Designing a minibinder against RuvA

The target is RuvA from Petrotogaceae, a subunit of the Holliday junction branch migration complex. All structures and binding outcomes described here are computed, and none is measured.

Target sequence: MLKKIRGKIVSIGEENISIEVGPFTLEAFPSFRILKDLETEQEYNFEASFEMSEWNMALYVFKDIDERNVFESLKKVSKIGPKTAARIVRSTDAEAISAMIGSGDISGLSKLPGIGKKTAERIASELKGKFEGIEIKNDLSDAIEALEALGYERFKIMRFLKNNDVSNMPVEEIIKIGLAKLSKK

Starting design: SMEIRRLIAQIQREVFEAGNPGLAEAVRILLPYIKRKHGGDPAETIKALRDLLEIVRMFIAIKEAEAQ

Predicted starting complex, target first:
């Protein structure tokens, strides 16, 4: 519904801010990057999400698309509502959150506000696919580097990868097959 | 978990005993990968570490056969 909002910050509370937008003054819940650069009486352009349910309405504001995208992704996880997702994005930089999810860092995710071990496992499990695109290229690079470290020639490794369908294999399996095939003659 | 720590210690011991710099480098690449990829699921982490231990042993066996 609301994607962006332009307004002047007129007050800063502990968990919220007041934004003057034309004739209206709106309560909003800011993200980490907004809090970092926040000054009263300054005009800002925010990414926004207006969350509405039967029991609650809240305006969440973000500095950029990266923060809003992490917020929207977290909301999709079972047991995570907009309020918890906003608290997380307020407390921690979006790039750090994305890295924790992409790497499956349960310990890091568990330290986020309102997130226990069980919910952290759910975040990693449910969102892994959204962040795997960045890591698929890195996974194959890790396999190549490990095989090179073991002493195999890069052109032979690349030929092995090209001649075998490894697209759905974990790196550990790629390496086992590589050891068997690259060590023969 | 205790099994994860035991597997890592065993991998590190067998790599040290092998004395092969390339194997040590490969494990240094793969342990962070396993934590990054599987660190959110203890069962998957254990499986990946057992696979890594198997890789270490396969490579040692290959090198021993080549020395014959």
């Amino acid at each position: 519904m609301l994607k962006k909002i332009r307004g002047k910050i007129v007050s800063i509370g502990e968990e919220n801010i007041s934004i003057e937008v034309g004739p209206f003054t709106l309560e909003a819940f800011p993200s980490f990057r907004i809090l970092k650069d926040l000054e009263t009486e300054q005009e800002y352009n925010f990414e926004a999400s207006f969350e509405m349910s039967e029991w609650n309405m809240a305006l969440y504001v973000f500095k950029d698309i990266d923060e809003r995208n992490v917020f929207e992704s977290l909301k999709k996880v079972s047991k995570i509502g907009p309020k918890t997702a906003a608290r997380i994005v307020r407390s921690t930089d979006a790039e750090a959150i994305s890295a924790m999810i992409g790497s499956g860092d349960i310990s890091g995710l568990s330290k986020l506000p309102g997130i226990g071990k069980k919910t952290a496992e759910r975040i990693a499990s449910e969102l892994k696919g959204k962040f795997e695109g960045i890591e698929i290229k890195n996974d194959l690079s890790d396999a190549i580097e490990a095989l090179e470290a073991l002493g195999y020639e890069r052109f032979k490794i690349m030929r092995f990868l090209k001649n075998n369908d490894v697209s759905n294999m974990p790196v550990e399996e790629i390496i086992k097959i590589g050891l068997a095939k690259l060590s023969k003659k | 978990s205790m099994e994860i720590r035991r597997l890592i210690a065993q991998i590190q011991r067998e790599v040290f005993e092998a004395g092969n710099p390339g194997l040590a480098e490969a494990v240094r690449i793969l342990l962070p990968y396993i934590k990054r990829k599987h660190g959110g699921d203890p069962a998957e982490t254990i499986k990946a570490l057992r696979d890594l231990l198997e890789i270490v042993r396969m490579f040692i066996a290959i090198k021993e056969a080549e020395a014959q």

The starting design has 68 residues and meets a largely helical site through its second and third helices. On binder helix 2, Leu23, Glu25, Ala26, Ile29 and Leu30 cover a patch formed by target Glu145, Ala146, Ala149, Leu150 and Ile175. Further along, binder Tyr33 lies against target Asp139 and Val171, while binder Arg36 and Lys37 form salt bridges with target Asp142 and Asp139, respectively. On binder helix 3, Asp51 and Glu54 pair with target Lys176. Binder Ile55, Met58, Phe59 and Ile62 rest on a surface made of target Leu150, Glu172, Ile175, Lys176, Leu179 and Ser183.

Every substitution is in the binder. Each variant is built on and compared with the template, meaning the best design so far, which is initially the starting design.

Variant 1. Ile55Val with Met58Gln is disfavored by the calculation. In helix 3, the shorter Val55 keeps target Ile175 and Lys176 but no longer reaches Glu172. Gln58 stays against target Leu179 and replaces methionine's packing against Lys176 with a hydrogen bond to that residue's backbone. Binder Asp51 also comes close to the like-charged target Glu172. Lost packing and repulsion may outweigh the new bond, though the substitutions cannot be judged separately.

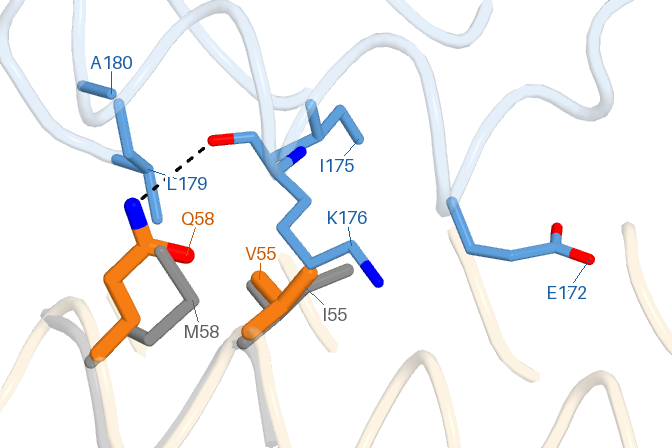
Ile55Val and Met58Gln near target Glu172, Ile175, Lys176 and Leu179, with old side chains gray, new ones orange and target residues blue. Dashes in these pictures mark polar contacts in a single prediction; only those that persist from model to model count as bonds in the text.

Variant 2. Leu23Val with Lys35Asn, both in helix 2, is computed to be unfavorable. Leucine rests against target Leu150, whereas valine only grazes it, and position 35 has no lasting contact with either side chain. Binder Phe59 gains a contact with target Tyr152. Poorer cover of the hydrophobic Leu150 is the likeliest cost, although asparagine may also weaken the helix.

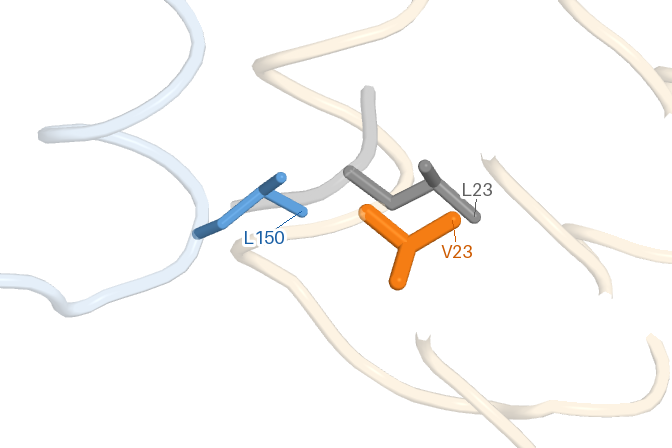
Leu23Val beside target Leu150.

Variant 3. The calculation strongly disfavors the combination of Ile29Met, Leu30Met, Ile55Met and Phe59Leu. It finds no reliable placement for the binder, so the new contacts are unknown. In the template, these residues cover target Glu145, Ala146, Leu150 and Ile175 and the stems of Glu172 and Lys176. All the replacements are hydrophobic, which suggests that shape matters here as well as nonpolar character.

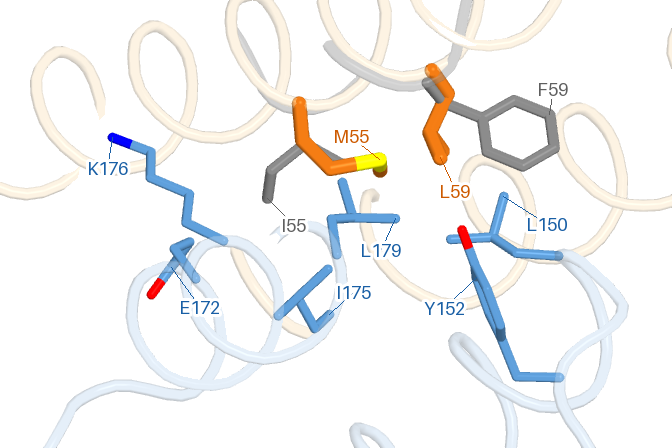
Ile55Met and Phe59Leu overlaid on the template's pose, near target Leu150, Glu172, Ile175, Lys176 and Leu179.

Variant 4. His38Asn, Gly39Lys, Asp41Phe and Ala48His together are computed to be highly unfavorable, and the binding mode is uncertain. In the template, binder His38 and Ala48 only brush target Glu172, while Gly39 and Asp41 lie in the loop between helices 2 and 3 without holding the target. Those contacts do not explain the result. Replacing a flexible glycine and a polar loop residue might disturb the turn that aligns the helices.

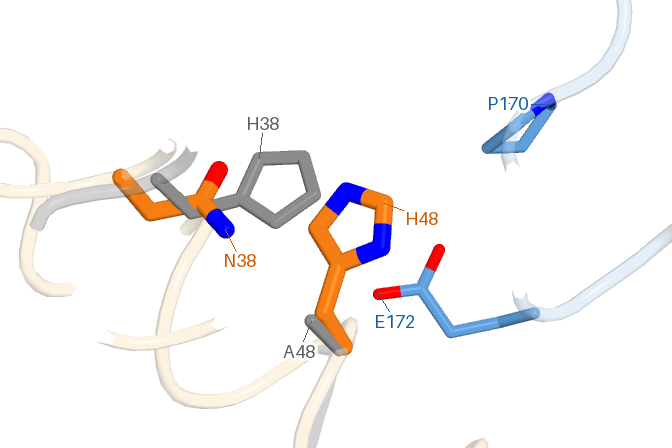
Ala48His and His38Asn overlaid on the template's pose, near target Pro170 and Glu172.

Variant 5. Ala26Gln with Ile55Val is disfavored. Gln26 adds target Ala149 to alanine's contacts with Ala146 and Leu150, and Val55 trades target Glu172 for Leu179. Contacts change along helix 2: binder Glu25 loses Ala149, Ile29 loses Glu145, and Leu30 leaves Ala146 for Val171, while Tyr33 gains a hydrogen bond to target Asp139. The larger residue at 26 may prop the helix away from the target's alanine patch.

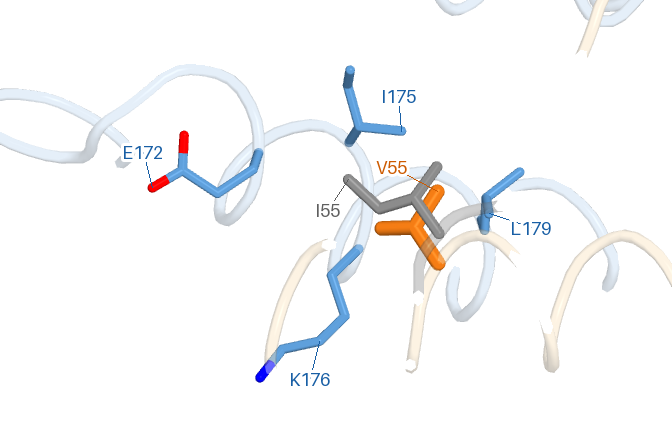
Ile55Val near target Glu172, Ile175, Lys176 and Leu179.

Variant 6. The set Glu25Tyr, Gly39Ser, Asp41Gly and Asp51Ser is computed to be unfavorable. Tyr25 keeps target Ala149 and also lies against Glu145, with which it forms a hydrogen bond. Ser51 still touches target Glu172 but gives up aspartate's packing and salt bridge with Lys176. Losing that charge pair is a plausible cost, though the two loop substitutions, which make no persistent target contact, could act through the fold.

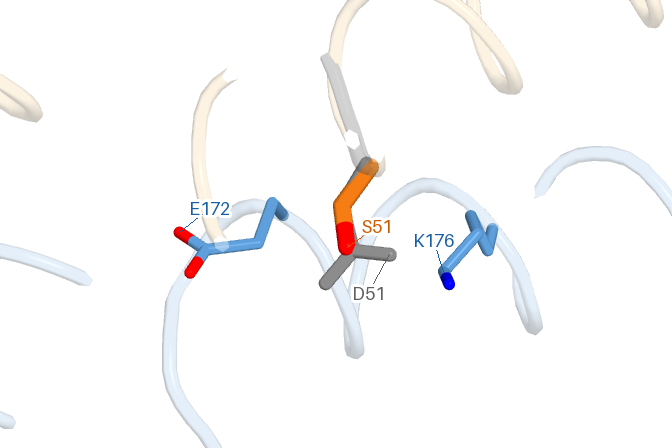
Asp51Ser beside target Glu172 and Lys176.

Variant 7. Gly22Tyr with Asp51Glu is strongly disfavored by the calculation. Glu51 preserves the salt bridge to target Lys176, though it no longer lies against that side chain. Early in helix 2, Tyr22 meets target Ala149, Leu150 and Gly151, where glycine makes only a glancing approach. Meanwhile binder Leu23 loses Leu150 and Ala26 loses Ala146. The ring may act as a wedge, making its own contacts at the expense of its neighbors.

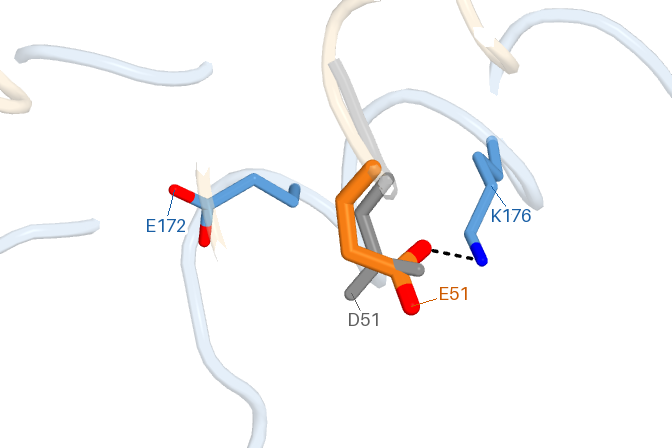
Asp51Glu beside target Glu172 and Lys176.

Variant 8. For Ile29Leu with Ile55Val, the computed effect is unfavorable. Leu29 keeps target Glu145 but loses Ala146, and Val55 again falls short of Glu172. Binder Tyr33 gains a hydrogen bond to target Asp139 and Phe59 reaches Leu179, without making up the difference. Since leucine and isoleucine are the same size, the lost contact at 29 probably reflects where the side chain branches.

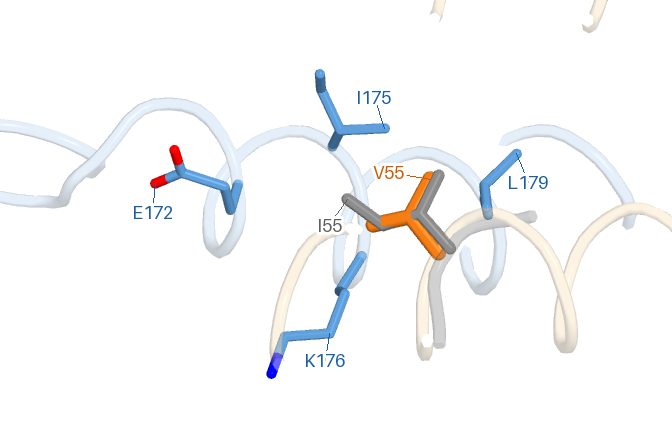
Ile55Val with target Glu172, Ile175, Lys176 and Leu179.

Variant 9. Ile34Leu with Ile62Val is disfavored by the calculation. Position 34 skims target Glu172 with either side chain. Late in helix 3, Val62 retains target Ser183 but loses Leu179, and binder Asp51 draws close to target Glu172. Isoleucine's extra carbon may be useful for covering Leu179.

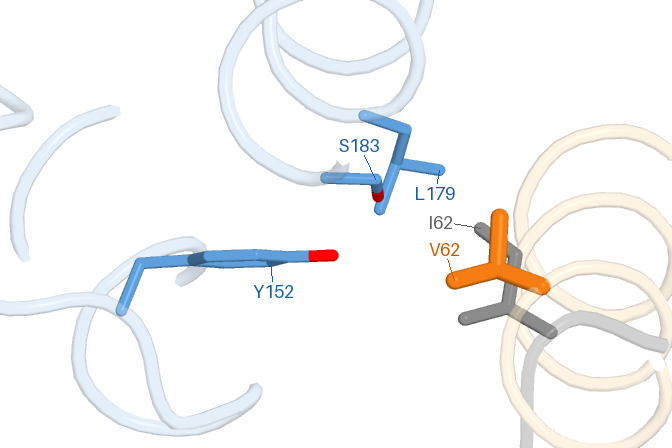
Ile62Val near target Tyr152, Leu179 and Ser183.

Variant 10. Ile29Val, Glu54Asp, Ile55Phe and Phe59Met are together computed to be very unfavorable, with no dependable model of the complex. The substitutions shorten the residue over target Ala146, shorten a salt-bridge partner of Lys176, put a ring against Ile175 and remove the ring beside Leu150. Any of these could spoil the fit.

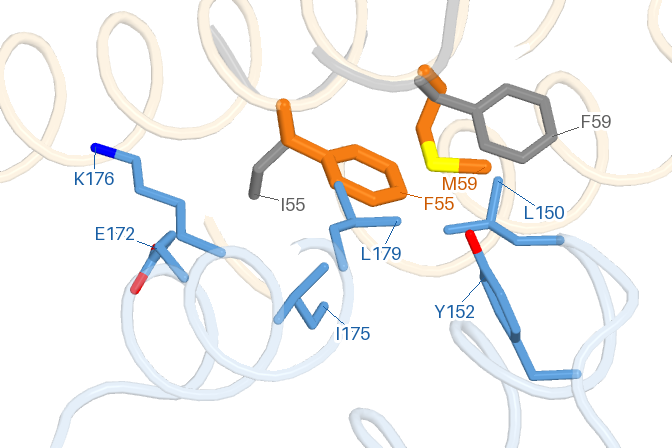
Ile55Phe and Phe59Met overlaid on the template's pose, near target Leu150, Glu172, Ile175, Lys176 and Leu179.

Variant 11. Tyr33His, Ile55Val, Met58Gln and Phe59Tyr are computed to be about neutral, and the template stays. His33 keeps tyrosine's contacts with target Asp139 and Val171 and adds a hydrogen bond to Asp142. Tyr59 remains against target Leu150, bonds to its backbone and reaches Leu179. Val55 and Gln58 behave as in variant 1, which is disfavored, so the substitutions at 33 and 59 appear jointly to offset that pair, perhaps through their hydrogen bonds.

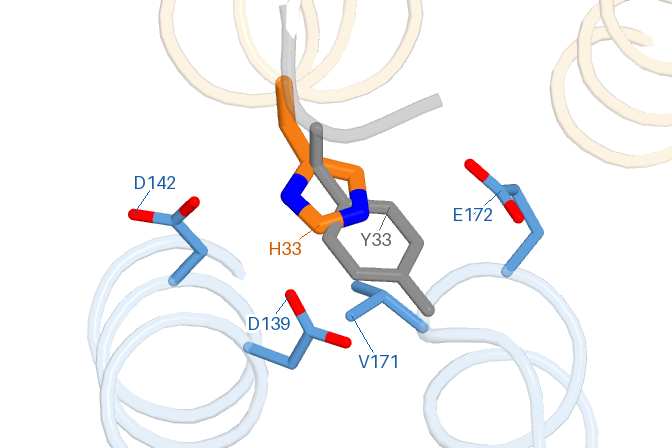
Tyr33His near target Asp139, Asp142, Val171 and Glu172.

Variant 12. Glu25Arg, Pro32Ala, Tyr33Asn and Met58Gln are favored by the calculation, and all four pass into the new template. Asn33 gives up tyrosine's packing for hydrogen bonds to target Asp139 and Asp142, a natural role for a small amide facing carboxylates. Gln58 again bonds to the backbone of target Lys176 and touches Leu179, this time with binder Ile55 intact. Arg25 keeps target Ala149, and its charge may suit the acidic surroundings. Ala32 does not engage the target, but removing proline may steady helix 2. Binder Lys37 settles against target Asp139 and Phe59 reaches Leu179, although Asp51 moves near Glu172. The gain cannot be assigned to any one substitution.

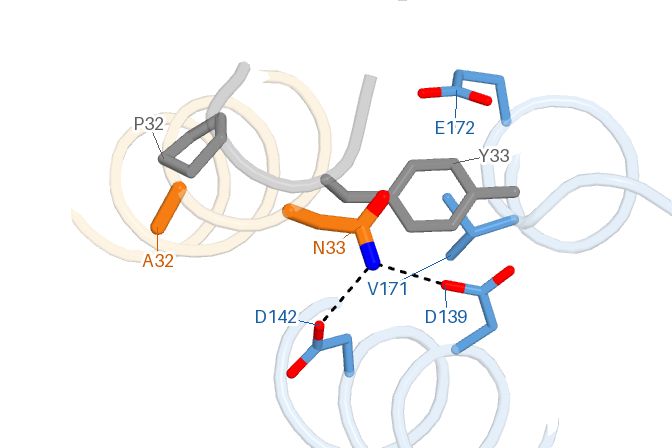
Tyr33Asn and Pro32Ala with target Asp139, Asp142, Val171 and Glu172.

Variant 13. Pro21Glu with Gln58Glu is neither favored nor disfavored to any clear degree, and is not carried forward. Position 21 stays off the interface. Glu58 keeps target Leu179 but loses the hydrogen bond to the Lys176 backbone, as expected when a carboxylate replaces an amide donor. The contacts just gained by binder Lys37 and Phe59 disappear, as does the close approach of Asp51 to target Glu172. Either these effects cancel or the bond from 58 contributes little.

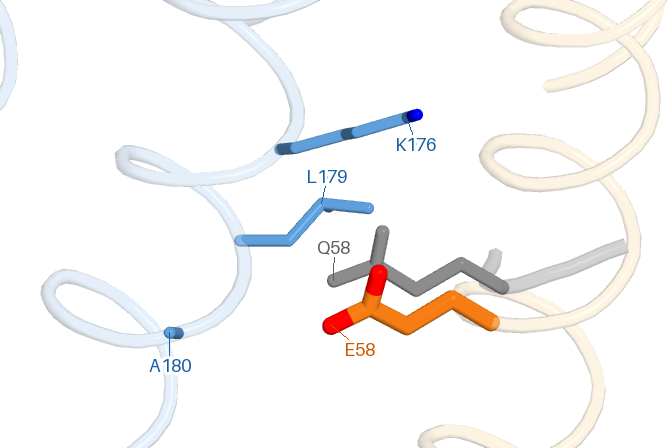
Gln58Glu near target Lys176, Leu179 and Ala180.

Variant 14. Ile34Asn with Leu52His is computed to be favorable, and this variant becomes the template. Both original side chains make only slight contact with target Glu172. Asn34 withdraws from it, whereas His52, in helix 3, lies against it and forms a hydrogen bond. Binder Asn33 gains target Val171, and Leu30 loses Ala146. A polar partner for Glu172 is the most direct explanation, though His52 is not tested alone.

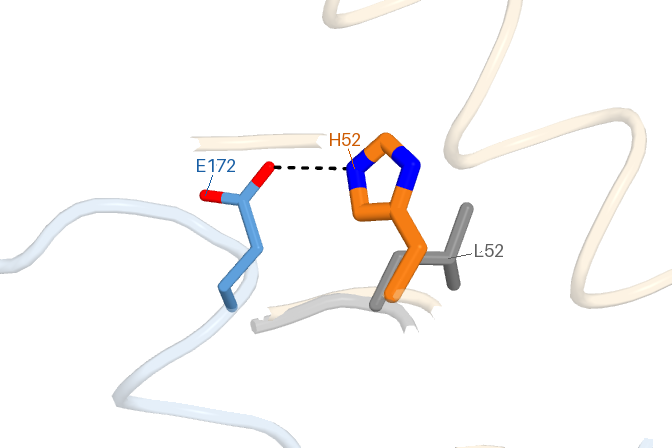
Leu52His beside target Glu172.

Variant 15. The calculation weighs heavily against Gly22Gln, Ile29Val, Arg36Pro and Ile62Val, and cannot place the binder with confidence. In the template, Arg36 touches target Lys137 and pairs with Asp142. Proline removes that charge and is likely to distort helix 2. The valines shorten side chains that cover target Ala146 and Leu179, and Gln22 adds bulk near Ala149 and Leu150, so several causes are possible.

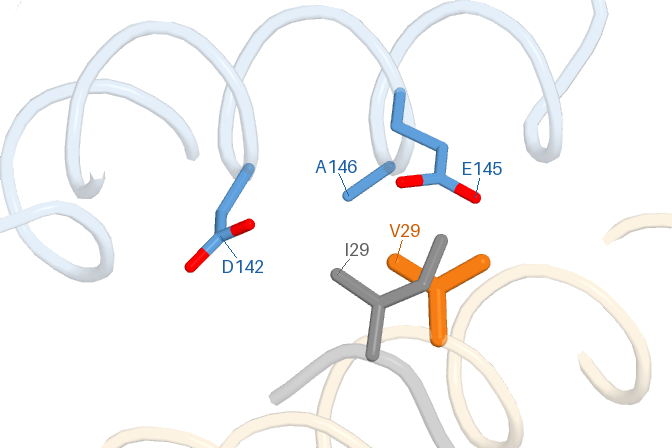
Ile29Val overlaid on the template's pose, near target Asp142, Glu145 and Ala146.

Variant 16. Leu23Tyr with Lys37Ala is computed to be strongly unfavorable, again leaving the binding mode unresolved. Alanine cannot reproduce lysine's salt bridge to target Asp139, and tyrosine may be too bulky for leucine's place against target Leu150. The pair alters both ends of the contact surface of helix 2, and their shares are unknown.

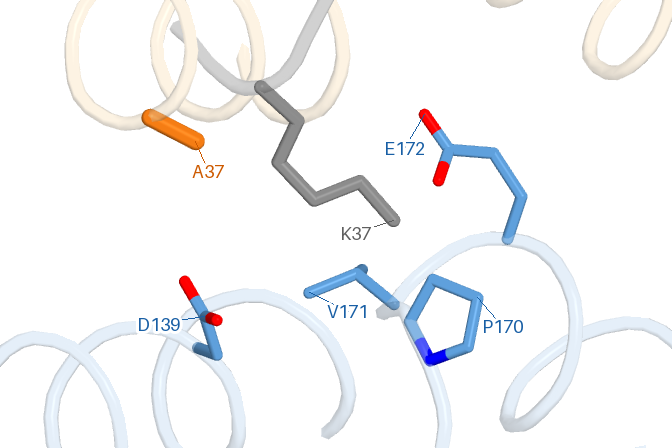
Lys37Ala overlaid on the template's pose, near target Asp139, Pro170, Val171 and Glu172.

The best design overall is variant 14, which carries Glu25Arg, Pro32Ala, Tyr33Asn, Ile34Asn, Leu52His and Met58Gln. The calculation strongly favors it over the starting design and models its interface with confidence.

Final design: SMEIRRLIAQIQREVFEAGNPGLARAVRILLANNKRKHGGDPAETIKALRDHLEIVRQFIAIKEAEAQ

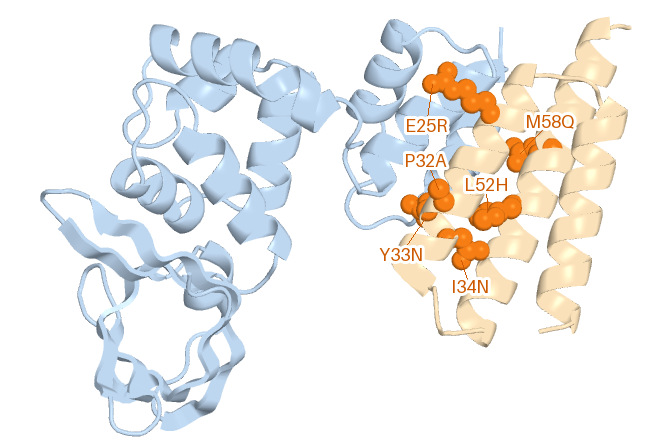
The final complex, with the target pale blue, the binder pale orange and the side chains that differ from the start as orange spheres.

Every variant changes several positions, so preferences at single positions are inferences. The predictions favor a closely fitted hydrophobic center, with binder Leu23, Ala26, Ile29, Leu30, Ile55, Phe59 and Ile62 covering target Ala146, Leu150, Val171, Ile175 and Leu179. Around it they favor complementary polar groups: Arg36, Lys37 and a small hydrogen-bond donor such as Asn33 facing target Asp139 and Asp142, His52 facing Glu172, and acids at 51 and 54 facing Lys176. Position 58 appears more tolerant, and tyrosine at 59 remains plausible. The predictions argue against added bulk at 22 and 26, shortening or reshaping the central hydrophobic side chains, removing the salt bridges, and introducing proline into helix 2.